# Editing a nanobody against a mycobacterial DUF4286 protein

We began with a nanobody that rested mainly by its CDR2 loop against the helices and loops of a DUF4286 domain-containing protein from Mycobacteriaceae.

The target: MARGIIYLETRPVSPDRVDEYHKWYNDIHLAEICSVDGIVSARRFAPTDGEGPFIAIYELECDDLDAVVDRLGELGRSGKMSSLELLDMQTPPIPKVYREIGSYQK

The starting nanobody: EVQLVESGGGVVQPGGSLRLSCAASGFSLGGTAMYWYRQAAGIERELIASIILDWIIAYVDSVKGRFTISRDNSENTMYLQMNSLRAEDTGLYYCAALRQRNDNLDEYWGQGTLVTVSS

All structures and binding effects here were computed, and none was measured in a laboratory. Numbering runs sequentially along each chain, without an antibody scheme.

In CDR2, W55 nestled among the target's H29, I33, G76, M81 and L84, while I56 met its L84, M89 and P93. The binder's D54 formed a salt bridge with target R77, I52 and L53 leaned on target P95, and A58 touched target M89. From CDR3, L98 and L105 reached the target's I94 and K96 respectively, and Q100 hydrogen-bonded to its V97 backbone.

Each step below altered the binder, starting from the best design so far, the current lead.

## 1. D54V

With D54V, computed binding went down. Valine had no charge to offer the target's R77, and the variant found no reliable pose, so the missing salt bridge was a plausible cause.

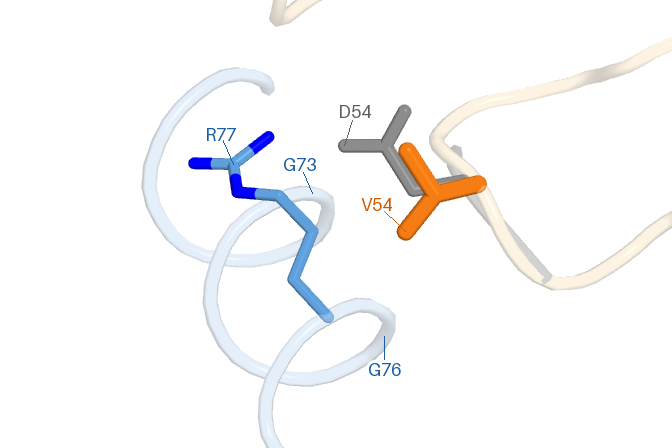
D54V laid onto the earlier pose, with the old side chain gray, the new one orange and target G73, G76 and R77 blue. Throughout, dashed lines are the polar contacts of just the one model drawn; the text counts only contacts that most of the models share.

## 2. D54Y

D54Y came out behind in the prediction. An aromatic ring can stack against arginine, but no dependable pose emerged to suggest that tyrosine could stand in for aspartate beside target R77.

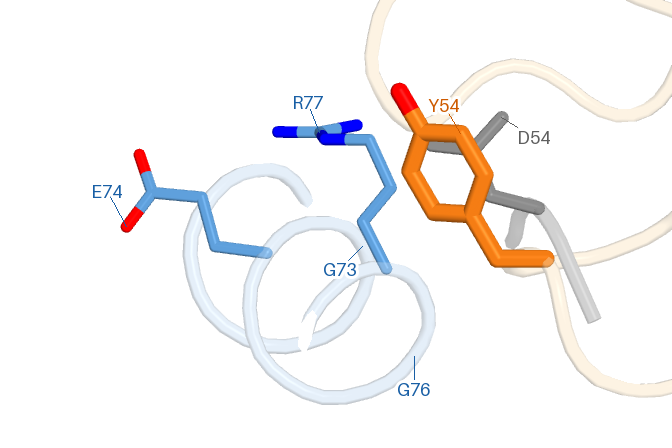
D54Y laid onto the earlier pose, beside target G73, E74 and R77.

## 3. D54M

The replacement D54M was expected to hurt, and its placement was uncertain. Branched, aromatic and flexible neutral side chains had now all fallen short, which pointed to the charge pairing with target R77.

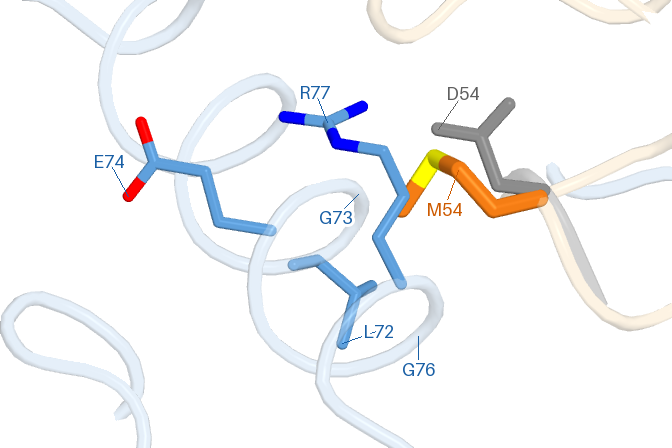
D54M overlaid on the earlier pose, near target L72, G73 and R77.

## 4. I56K

I56K sent computed binding down. Isoleucine had lain against the target's nonpolar L84, M89 and P93. Burying a charge there was probably costly, though the model could not place the variant with confidence.

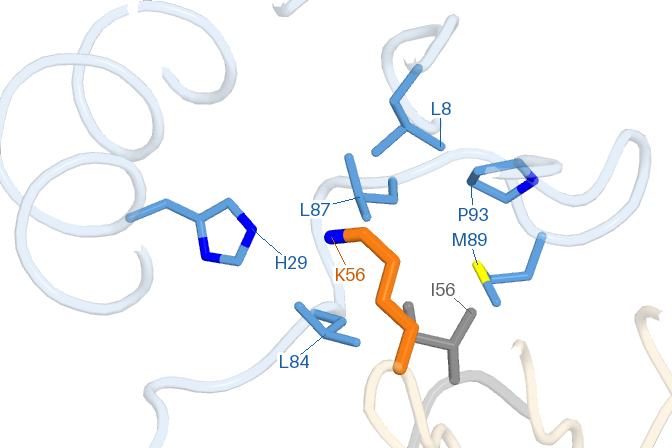
I56K among target L84, L87, M89 and P93.

## 5. G31Q/D54N/I56P

Together, G31Q/D54N/I56P came out behind in the prediction, with no settled pose. G31 had only grazed target V69, but asparagine removed the charge facing target R77, and proline constrained the backbone at a hydrophobic contact. No single replacement could be blamed.

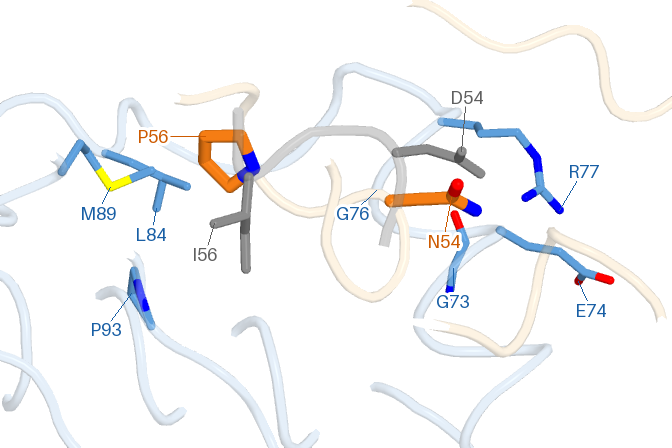
I56P and D54N on the earlier pose, with target R77, L84, M89 and P93.

## 6. D103G

Computed binding fell with D103G. This CDR3 aspartate had no consistent partner on the target and the variant's pose was unclear, so contacts did not explain the result. Glycine may have loosened the loop.

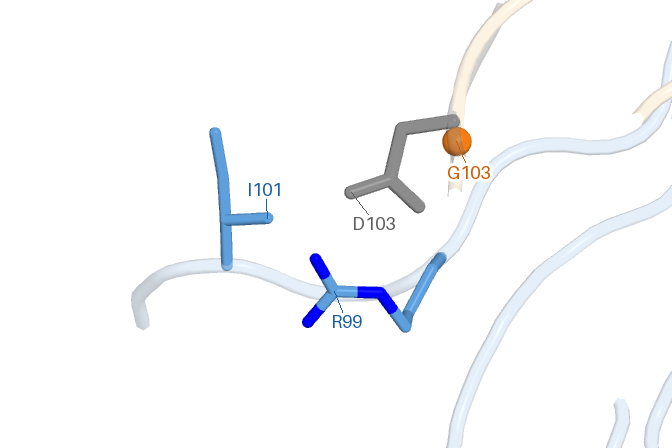
D103G laid onto the earlier pose, with target R99 and I101.

## 7. I52P

I52P was expected to hurt. Isoleucine had rested on target P95, and the variant gave no trustworthy pose. Proline, with its restricted backbone and missing amide hydrogen, may have distorted CDR2.

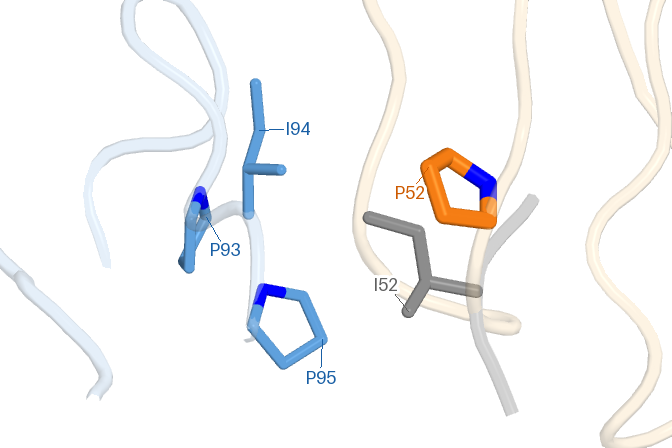
I52P beside target P93, I94 and P95.

## 8. G31Y

G31Y left computed binding about the same. Where glycine had brushed target V69, tyrosine hydrogen-bonded to target D66. The binder's W55 and I56 picked up target L8, but W55 lost target G76 and L84. Gains and losses perhaps cancelled, and the starting design remained the current lead.

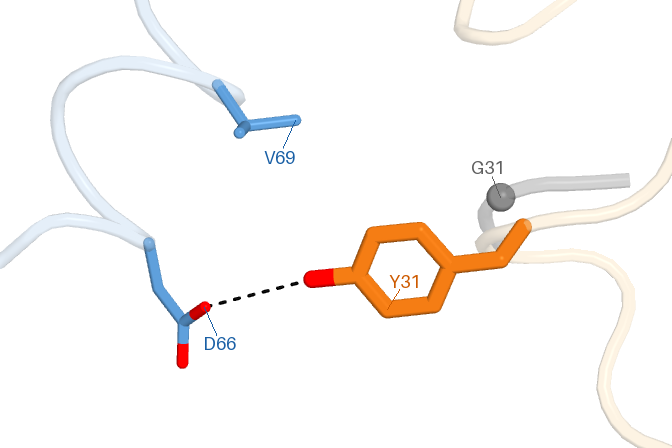
G31Y near target D66 and V69, with the old binder laid onto the new pose.

## 9. W55G/Q100I/D103Y

The prediction put W55G/Q100I/D103Y behind, without a credible pose. Glycine removed the ring that had sat among target H29, I33 and M81, and isoleucine lacked glutamine's amide for bonding to target V97. Either loss could have mattered, as could replacing D103, despite its lack of a steady partner.

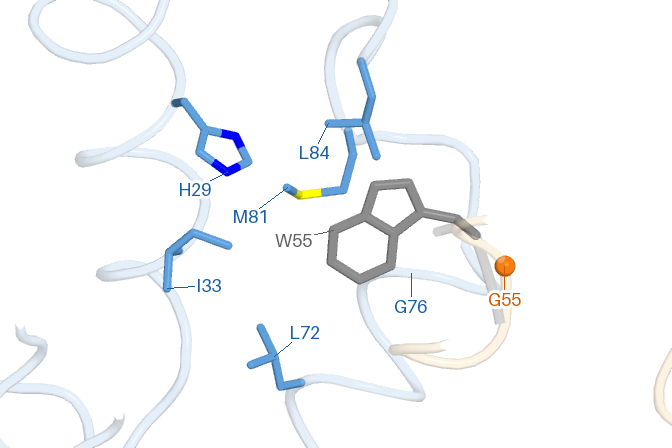
W55G on the earlier pose, among target H29, I33, M81 and L84.

## 10. W55Y

With W55Y, computed binding went up, and this became the current lead. Tyrosine kept the target's H29, I33 and M81, exchanged its G76 and L84 for L72, and hydrogen-bonded to its Y58. The pose shifted, and the binder's Q100 lost its bond to target V97. A smaller ring with a polar tip seemed to suit this partly polar pocket.

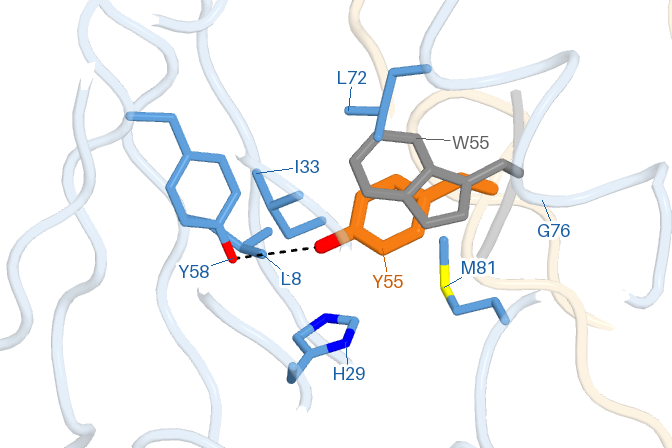
W55Y among target H29, I33, Y58 and L72, with the old binder laid onto the new pose.

## 11. I52V/D54W/A58F

I52V/D54W/A58F came out far behind in the prediction. It trimmed a side chain lying on target P93 and P95, removed the salt bridge to target R77, and added bulk facing target M89. With no reliable pose and three simultaneous replacements, their shares remained unknown.

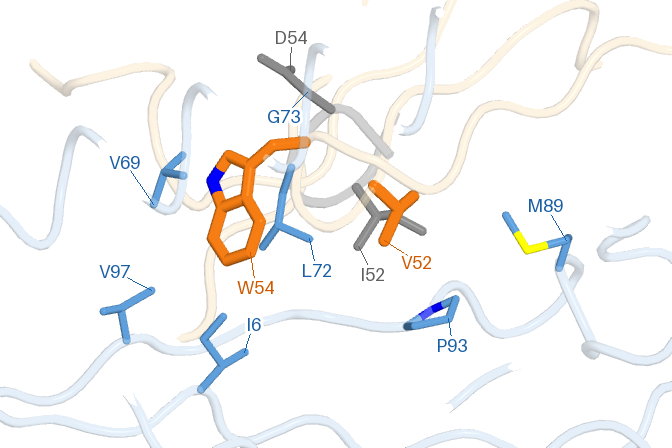
D54W and I52V, with target V69, G73, M89 and P93.

## 12. D54Y

D54Y, now on top of W55Y, again lowered computed binding. This time tyrosine could be placed, lying against target V69 and G73. That packing apparently did not repay the lost salt bridge to target R77.

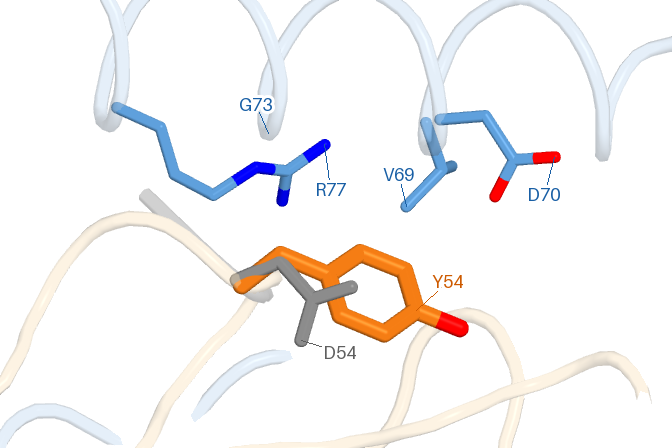
D54Y beside target V69, D70, G73 and R77.

## 13. A58G

A58G was expected to help, and it joined W55Y in the current lead. Alanine had pressed on target M89, whereas glycine only skimmed it, and the binder's I56 gained contact with target L8. Removing a methyl group may have let CDR2 settle more comfortably.

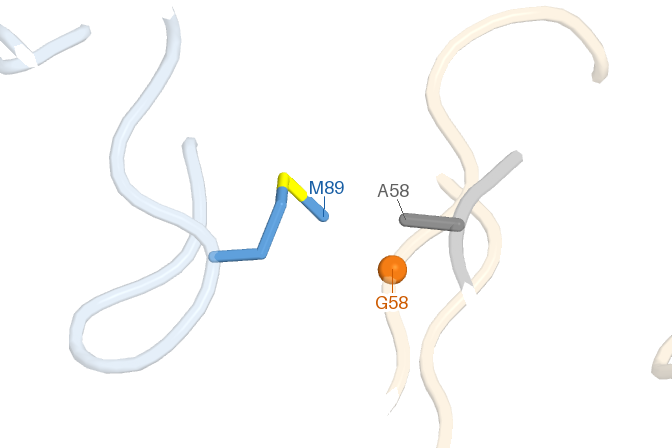
A58G next to target M89.

## 14. L98Y

Computed binding went down with L98Y. In the current lead, L98 no longer had a steady partner. Tyrosine reached target I94, and the binder's Y35 gained a hydrogen bond to the target's P93 backbone. However, the binder's I56 lost target L8 and P93, suggesting that the new contacts displaced more valuable packing.

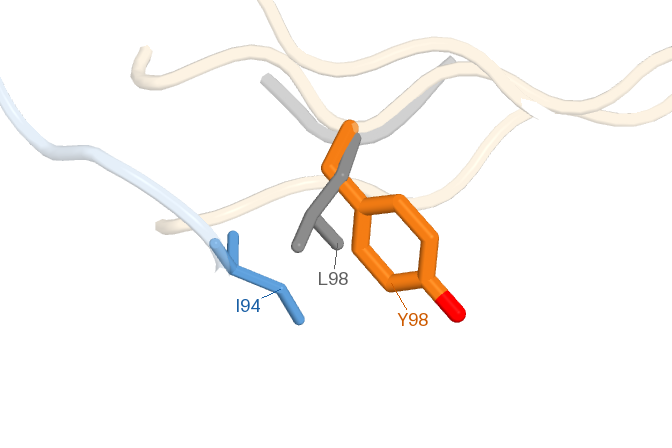
L98Y next to target I94.

## 15. A33Y

A33Y fell behind in the prediction. Like alanine, this CDR1 tyrosine lay on target P95, and it added a hydrogen bond to that backbone and packing on target I94. The binder's L53, D54 and V60 also gained contacts, while its I56 lost target L87. With so many gains, the contacts offered no clear explanation.

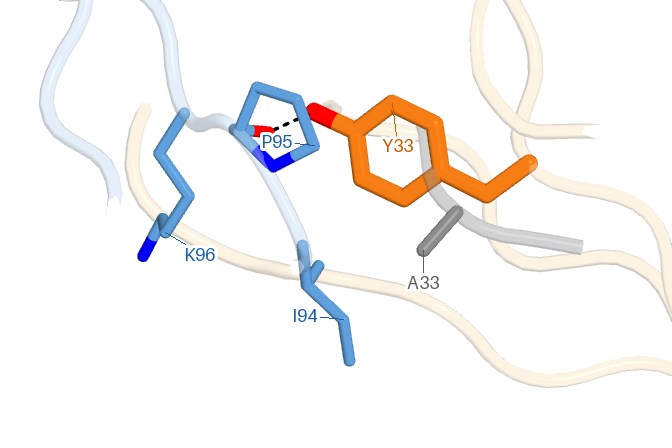
A33Y alongside target I94, P95 and K96.

## 16. G31R

G31R raised computed binding and was carried forward. Glycine had hardly reached target V69 and V97, whereas arginine lay against target D66 and formed salt bridges with both it and D70. The binder's Y55 also gained packing on target L8 and hydrogen bonds to target H29 and, once more, Y58. Since tyrosine at position 31 had made little difference in an earlier design, positive charge probably mattered beside this acidic helix.

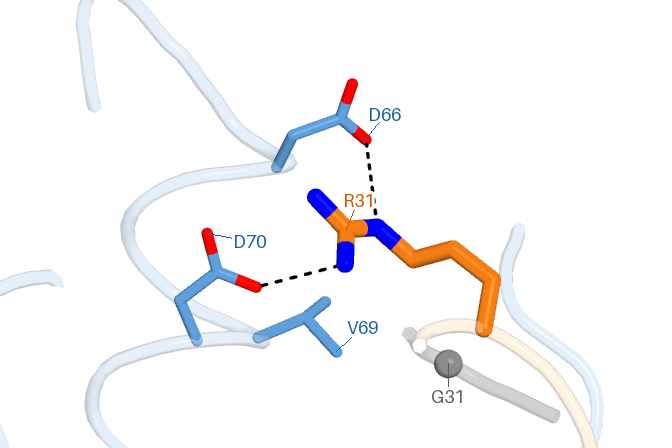
G31R facing target D66, V69 and D70.

## 17. G30K/A33P/Q100D

G30K/A33P/Q100D came out ahead in the prediction and became the current lead. Where G30 had no regular partner, lysine formed salt bridges with target D66 and D70. P33 gave up alanine's contact with target P95 and only brushed I94. Q100, by then touching target K96 and again bonded to the V97 backbone, gave way to an aspartate that paired with K96's charge.

Elsewhere, the binder's S50, L53 and Y55 gained packing, while its R31, Y35 and I52 lost some. Better charge matching was a reasonable inference, but none of the three replacements was tested alone.

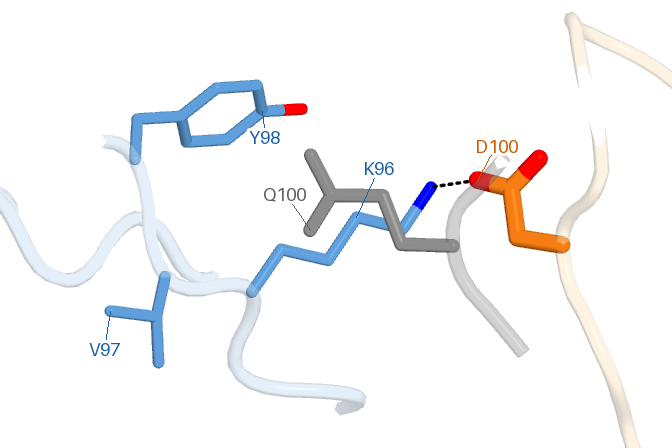
Q100D beside target K96, V97 and Y98.

## The resulting design

The best design carried G30K/G31R/A33P/W55Y/A58G/Q100D. It came out far ahead of the start in the prediction, with a confidently modelled interface.

Its sequence: EVQLVESGGGVVQPGGSLRLSCAASGFSLKRTPMYWYRQAAGIERELIASIILDYIIGYVDSVKGRFTISRDNSENTMYLQMNSLRAEDTGLYYCAALRDRNDNLDEYWGQGTLVTVSS

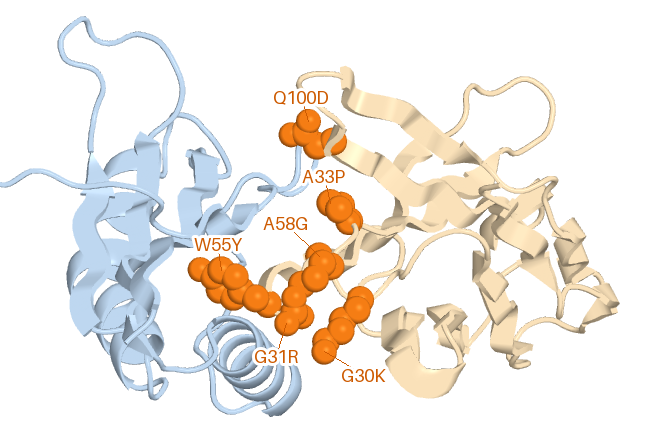
The final complex, with the target pale blue, the binder pale orange and the side chains that differ from the start as orange spheres.

So what did this target want? The predictions favored a CDR2 anchor built around tyrosine at binder position 55, with its ring against target I33, L72 and M81 and hydrogen bonds to target H29 and Y58. Around it, the binder's nonpolar I52, L53 and I56 covered target P95, with I56 also reaching target M89 and P93. Glycine was preferred to alanine at binder position 58, and the binder's L47 and S50 rested on target P92.

Around that core, the predictions favored complementary charges: aspartate at binder position 54 for target R77, and arginine at 31 for target D66 and D70. The binder's K30, facing the same acidic pair, and D100, facing target K96, fitted that pattern, though they were supported only jointly with P33.

The predictions argued against neutral replacements for the binder's D54, lysine at 56, proline at 52 and glycine at 103. They also disfavored tyrosine at 33 or 98, where a larger side chain touched more of the target and computed binding still went down.